Biochemist: This site on elongation factor P from Erythrobacteraceae mixes small polar side chains and exposed backbone with a few hydrophobic and basic groups. How does a 94-residue minibinder cover it without stranding polar atoms away from water?

The target sequence is: MTRSLSFAALLGAISSTAFAQGPIDTVLRGPYVCELPGDAAGRAGIPQPDRSFTIESSSRYTAPQGAGTYLRRGVRLDMTSGPRKGEAYLVVRPGFLRERQADGTPGRLRCVLQS

The starting binder is: SIADKLIKARVKKHVDKIDKLIKDHPKRKFLKDQLNDFANNLVDADIENVKAGYKAAAAKGLGEKARAAILKAALKDIDSAMKPLRKQLIEEMQ

In silico complex, binder last:
């Protein structure tokens, strides 16, 4: 009768312990220039200045549209407030971001820290 | 300003609720540092956005209704920003 309890509880516990988020972390400070991939000619990407932003501190960003907060959890970066709220990225490596799609996979947009 | 005080008060309300949740946790100091750091950045971001919004509204000749709407949106933005932070801090307590 309650055998479904053990399976459901076990699956639920596995899901709740599965890595969905990582620890809170920061993103390297500075301006990130975003672009879409170039064409088959292999040249530089197609600039997306309206998508650019600057990481100002441990959880603050500024952008042409205004300021807000971000929350990095492991490799996931989310804009949590302000005009870019809802934008999602993957931290591929320090200073290199890719748009994160709703299914968690990388999108076409990449954003690179400029020194 | 009055807007600055209201923004700070709204963030503090969330901080105090979360602080109660973490007060007895072995990692309390670490979790509280993350909480305060995020909260301070959220205050700064919303103060900046409201100031810019008031300036833009004034340039368009808009008055107190526009200012009230701008502040209300910032307070709502605070509520929505603190939710994922709270969830993540709870997960880190495990």

Structural biologist: Its second and third helices lie against the target's strands and loops. However believable, all structures and binding effects here are computed, not measured. Each variant is compared with the template, the best binder so far.

Biochemist: Would p.Asp37Gly/p.Leu89Lys change how the binder holds the target?

Structural biologist: Yes, predicted binding is far weaker, with no reliable pose. In helix 2, Asp37 hydrogen-bonds to target Ser58; in helix 3, Leu89 grazes target Ile24. Glycine forfeits that bond and may loosen the helix, but either mutation could be responsible.

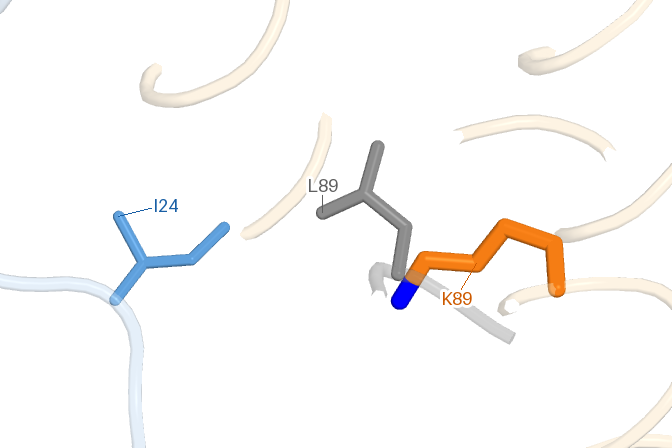
p.Leu89Lys overlaid on the template pose near target Ile24, with the old side chain gray, the new one orange and target residues blue. In every panel, a dashed line is a polar contact in that particular model; only those that persist from model to model count as bonds in the text.

Biochemist: Would p.Ala45Arg/p.Asp77Ser disrupt binding?

Structural biologist: Yes, severely in the model, which finds no convincing placement. Ala45 sits against target Ala67 and Gly68, where arginine probably lacks room. Serine also gives up the charge that pairs Asp77 with target Lys85.

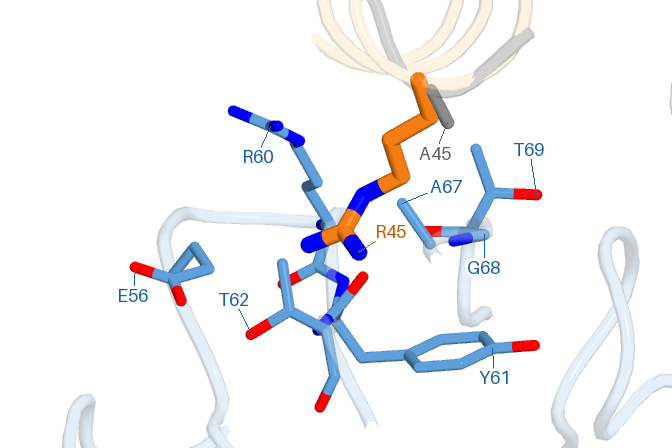
p.Ala45Arg overlaid on the template pose near target Arg60, Ala67 and Gly68.

Biochemist: With p.Phe38Ser/p.Ser80Thr, would the binder hold more firmly?

Structural biologist: No, far less firmly by prediction, and the pose becomes uncertain. Phe38 covers target Thr69 and Leu71, which little serine presumably cannot. Threonine keeps the hydroxyl that Ser80 offers target Lys85, though its effect is not isolated.

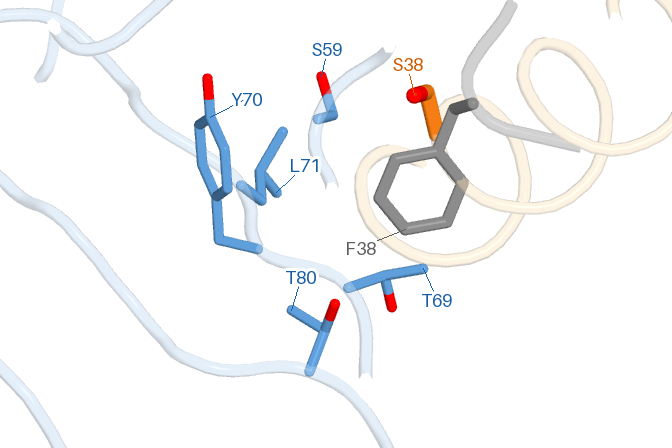
p.Phe38Ser near target Thr69 and Leu71.

Biochemist: Is p.Asp77Thr/p.Glu91Leu an upgrade or a downgrade?

Structural biologist: A large predicted downgrade, without a dependable pose. Asp77 touches target Ser81, bonds to the target's Gly82 backbone and pairs with its Lys85, while Glu91 has no stable partner. Losing Asp77 is the likelier cause, although both mutations remove a charge.

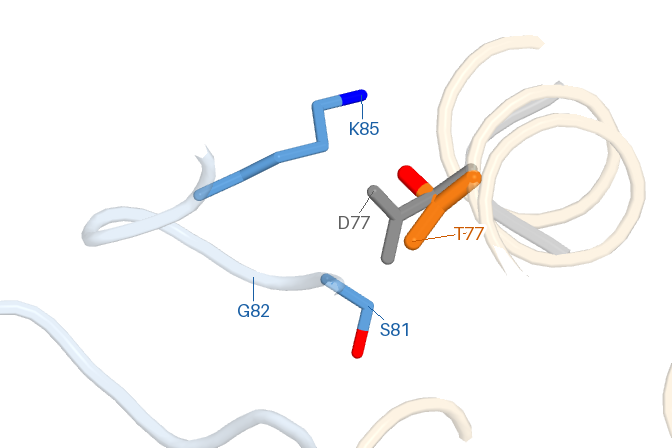
p.Asp77Thr overlaid on the template pose near target Ser81, Gly82 and Lys85.

Biochemist: True or false: p.Leu42Glu would favor binding.

Structural biologist: False; the model strongly disfavors it and cannot place the binder reliably. Leu42 rests on target Thr69, and a carboxylate there probably sheds water without finding a compensating charge.

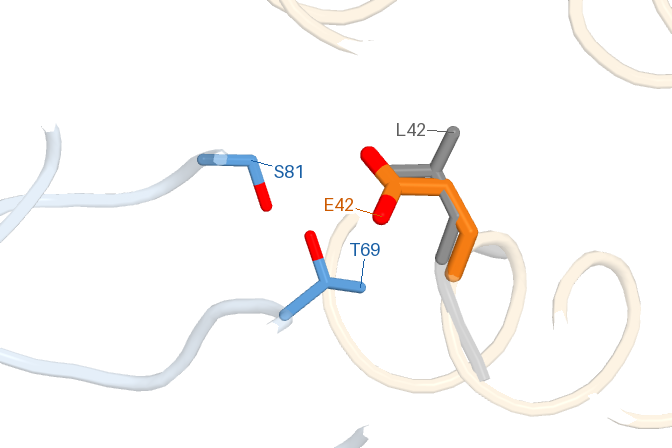
p.Leu42Glu overlaid on the template pose near target Thr69 and Ser81.

Biochemist: After p.Gln34Ile/p.Ala81His, is binding more or less avid?

Structural biologist: Much less, the prediction suggests, with no settled pose. Gln34 touches target Ile24, and Ala81 nestles against target Thr80. Histidine may crowd that spot, or branched isoleucine may fit poorly.

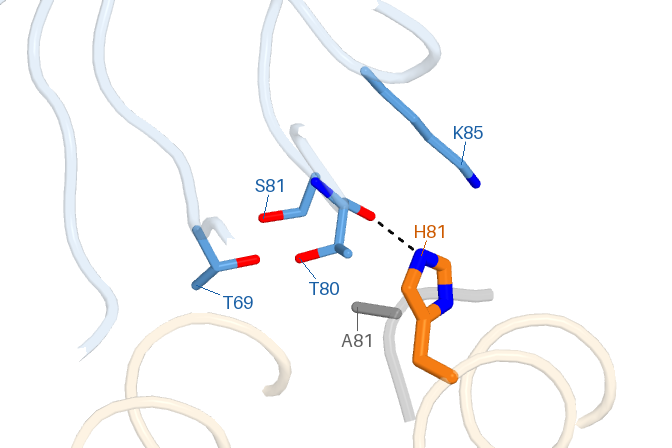
p.Ala81His near target Thr69, Thr80 and Ser81.

Biochemist: Would p.Phe38Tyr/p.Asn41Pro make any difference?

Structural biologist: Yes, computed binding weakens and the placement is doubtful. Proline removes Asn41's hydrogen bonds to target Ser57 and Ser59 and probably distorts helix 2. Tyrosine adds a hydroxyl near target Thr69 and Leu71, but cannot be judged separately.

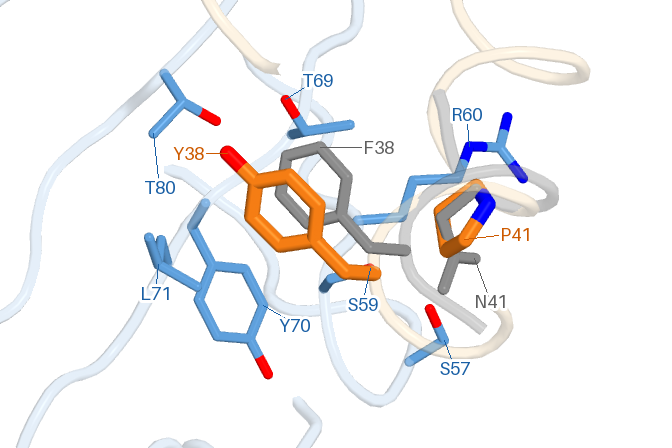
p.Phe38Tyr/p.Asn41Pro overlaid on the template pose near target Ser57, Ser59, Thr69 and Leu71.

Biochemist: Does p.Gln34Phe/p.Ala52Arg interfere with binding?

Structural biologist: No, it enhances predicted binding and becomes the template. Where Gln34 meets only target Ile24, phenylalanine also reaches the target's Ser58, Ser59 and Leu71, and Phe38 shifts from target Leu71 toward Ser59. Position 52 has no lasting contact before or after. Broader hydrophobic coverage is a plausible explanation, though the mutations arrive together.

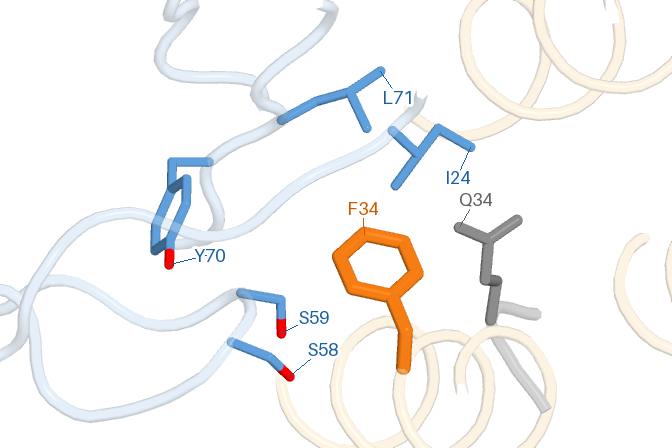
p.Gln34Phe near target Ile24, Ser58, Ser59 and Leu71.

Biochemist: Would p.Phe34Gln/p.Leu42Phe give a firmer hold?

Structural biologist: No, the expected hold is far looser, with no trustworthy pose. Glutamine withdraws the ring from target Ile24 and Leu71. Since the starting binder docks with Gln34, crowding by Phe42 against target Thr69 may contribute too.

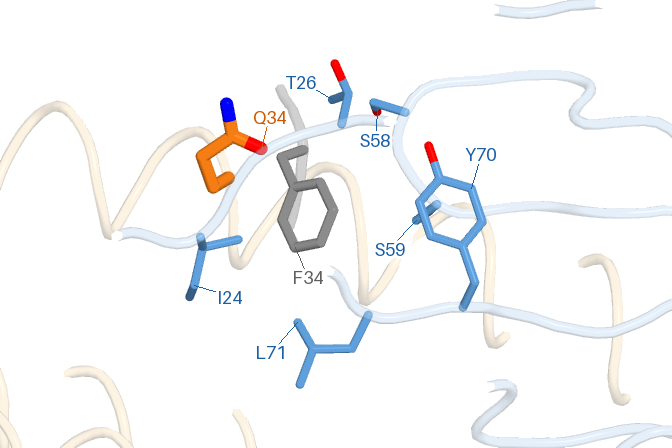
p.Phe34Gln near target Ile24, Ser58 and Leu71.

Biochemist: Upgrade or downgrade for p.Phe34Ser/p.Phe38Gln?

Structural biologist: A steep downgrade in the model, leaving the binder's position unresolved. The two rings cover the target's Ile24, Ser59, Thr69 and Leu71, and smaller polar replacements probably leave that surface poorly packed.

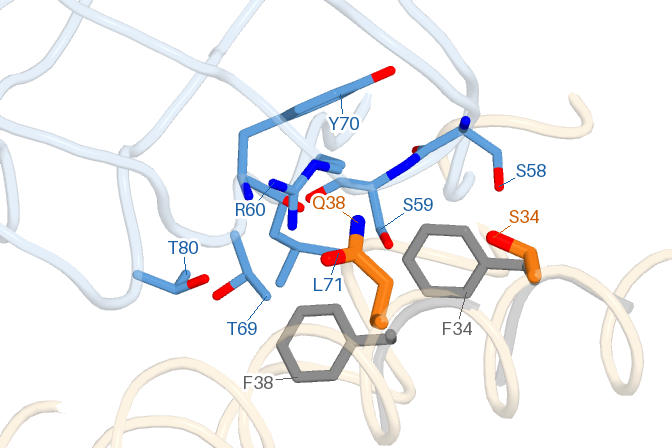
p.Phe34Ser/p.Phe38Gln overlaid on the template pose near target Ser59, Thr69 and Leu71.

Biochemist: True or false: p.Asp37Asn would favor binding.

Structural biologist: True, by a wide predicted margin, and it becomes the template. Asp37 hydrogen-bonds to the target's Ser57, Ser58 and Ser59; asparagine keeps only the latter two partners, so those bonds don't explain the gain. A neutral amide may be cheaper to bury among serines. Elsewhere, Arg52 now meets target Gly66, and Glu92 packs against target Ile24.

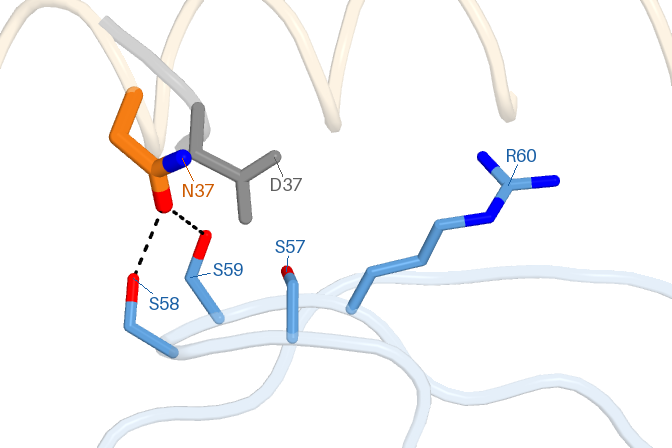
p.Asp37Asn near target Ser57, Ser58 and Ser59.

Biochemist: Does p.Glu48Leu/p.Ala81Thr make binding more or less avid?

Structural biologist: Less avid, by prediction. Leucine abandons Glu48's salt bridge with target Arg60 and only brushes the target's Thr62 and Ala67. Thr81 adds a bond to the backbone of target Thr80, but Asp77 loses its pairing with target Lys85. The lost salt bridges may outweigh the new bond.

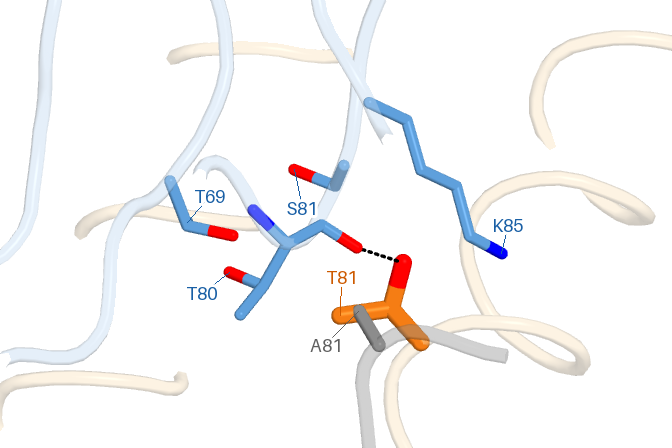
p.Ala81Thr near target Thr80, Ser81 and Lys85.

Biochemist: Would p.Glu48Lys alter binding?

Structural biologist: Yes, modelled binding is much weaker. A salt bridge with target Arg60 becomes a meeting of positive charges. Ala45 and Asn49 also lose contacts around target Ala67, suggesting that repulsion pushes this stretch of helix away.

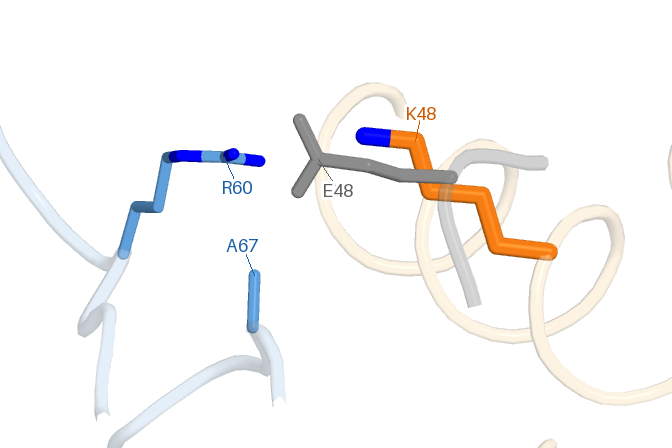
p.Glu48Lys near target Arg60 and Ala67.

Biochemist: Is p.Arg52Tyr/p.Glu91Gln disruptive?

Structural biologist: Yes, the computed loss is large. In this template, Arg52 bonds to the backbone of target Pro64 and lies against target Gly66; tyrosine keeps neither contact. Position 91 only skims the target near its Gln21 either way, so I suspect the loss of arginine's long, flexible donor, without proof.

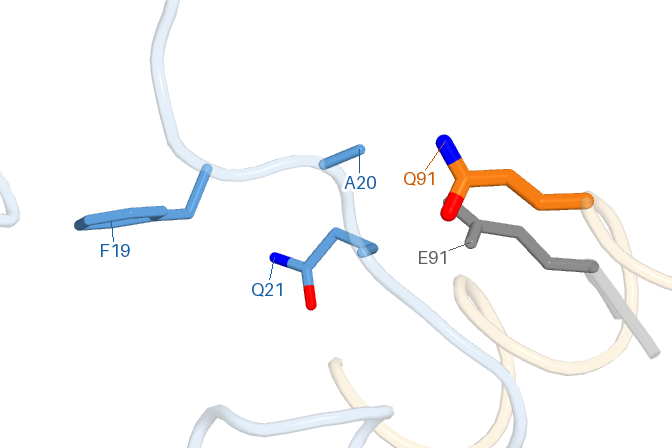
p.Glu91Gln near target Phe19, Ala20 and Gln21.

Biochemist: Would p.Asp44Ala tighten the grip?

Structural biologist: No, the predicted grip is far weaker. Asp44 hardly touches target Arg60 and alanine has no steady partner, so direct contacts explain little. Ala45, Asn49 and Arg52 all lose contacts, however; perhaps the negative charge helps position helix 2.

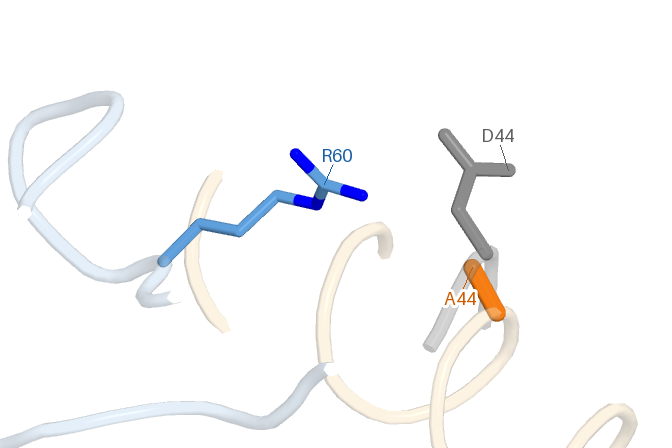
p.Asp44Ala near target Arg60.

Biochemist: Is p.Phe34Leu a step up or down?

Structural biologist: Down, in the prediction. Leucine retains target Ile24 but misses target Leu71, and Phe38 slips off target Ser59. Hydrophobicity alone seems insufficient; the ring's reach apparently matters.

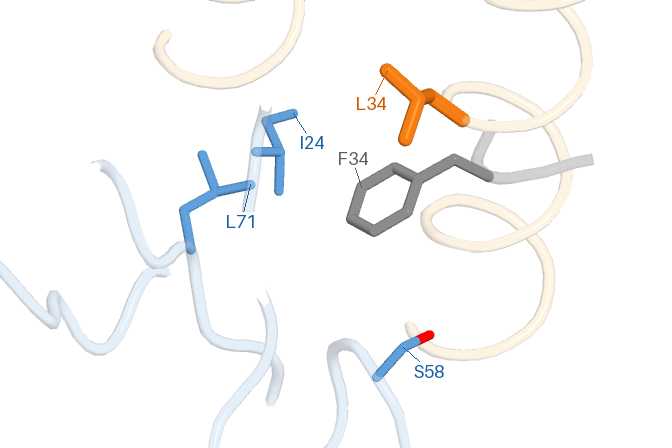
p.Phe34Leu near target Ile24, Ser58 and Leu71.

Biochemist: True or false: p.Asn41Lys/p.Asp44Met would favor binding.

Structural biologist: False; predicted binding falls sharply, and no credible pose emerges. Lysine replaces Asn41, which bonds to target Ser57 and Ser59, while methionine removes Asp44's carboxylate. Both make the surface facing target Arg60 more positive, which probably hurts.

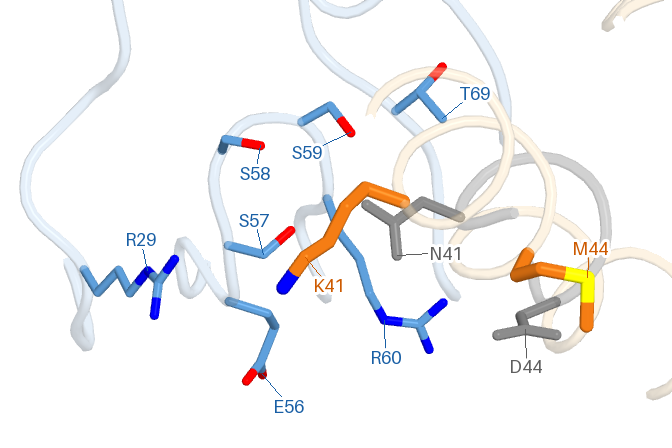
p.Asn41Lys/p.Asp44Met overlaid on the template pose near target Ser57, Ser59 and Arg60.

Biochemist: More or less avid after p.Asn41Asp/p.Gln88Leu?

Structural biologist: More avid, the model indicates, so this becomes the template. Asp41 bonds to target Ser57 and the target's Ser59 backbone, and adds a salt bridge with its Arg60. Position 88 keeps target Ile24 but trades the target's Gly22 backbone and Arg73 for its Leu71. Charge pairing and hydrophobic packing could each help, even as Asn37 loses its serine bonds.

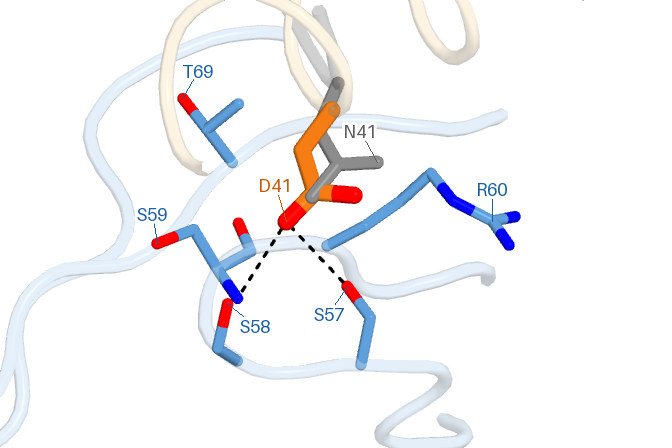
p.Asn41Asp near target Ser57, Ser59 and Arg60.

Biochemist: Would p.Phe38Met/p.Asp44Arg shift binding?

Structural biologist: Yes, it is predicted to be far weaker. Methionine keeps target Ser59 but loses the target's Thr69 and Leu71. Arg44 puts positive charge beside target Arg60, and Asp41's salt bridge disappears. Poorer packing and repulsion may both contribute.

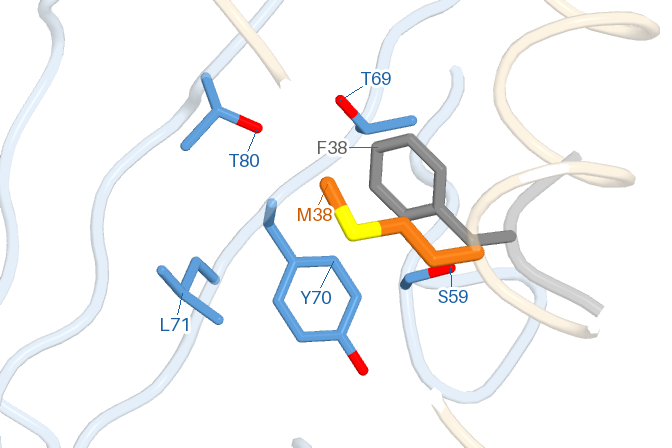
p.Phe38Met near target Ser59, Thr69 and Leu71.

Biochemist: Which binder comes out best overall?

Structural biologist: The one carrying p.Gln34Phe/p.Asp37Asn/p.Asn41Asp/p.Ala52Arg/p.Gln88Leu. Its predicted binding far exceeds the starting binder's, and its interface is modelled with confidence.

Its sequence is: SIADKLIKARVKKHVDKIDKLIKDHPKRKFLKDFLNNFANDLVDADIENVKRGYKAAAAKGLGEKARAAILKAALKDIDSAMKPLRKLLIEEMQ

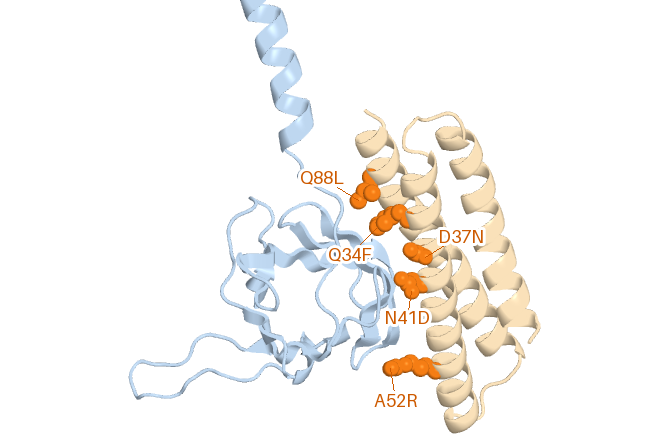
The final complex, with the target pale blue, the binder pale orange and side chains that differ from the start as orange spheres.

Biochemist: So what does this target want from a binder?

Structural biologist: The predictions favor hydrophobic cover over the target's Ile24, Thr69 and Leu71, supplied by binder Phe34, Phe38, Leu42 and Leu88, with help from Phe30 and Leu85. Around target Arg60 they favor acidic residues at binder positions 41, 44 and 48, while position 37, beside the serines, does better with neutral asparagine than aspartate.

Small Ala45 fits against target Ala67 and Gly68, while Asn49 and Arg52 bond to exposed target backbone. On helix 3, Asp77 and Ser80 engage the target loop around Gly82 and Lys85, and Glu91 and Glu92 pair with target Arg73.

The predictions argue against positive charge facing target Arg60, losing the acid at binder position 44, placing one at 42, or shrinking the ring at 34. Replacing Phe38 or Asp77, enlarging Ala45 or Ala81, and putting proline in helix 2 also look unfavorable, though that evidence comes only from paired mutations.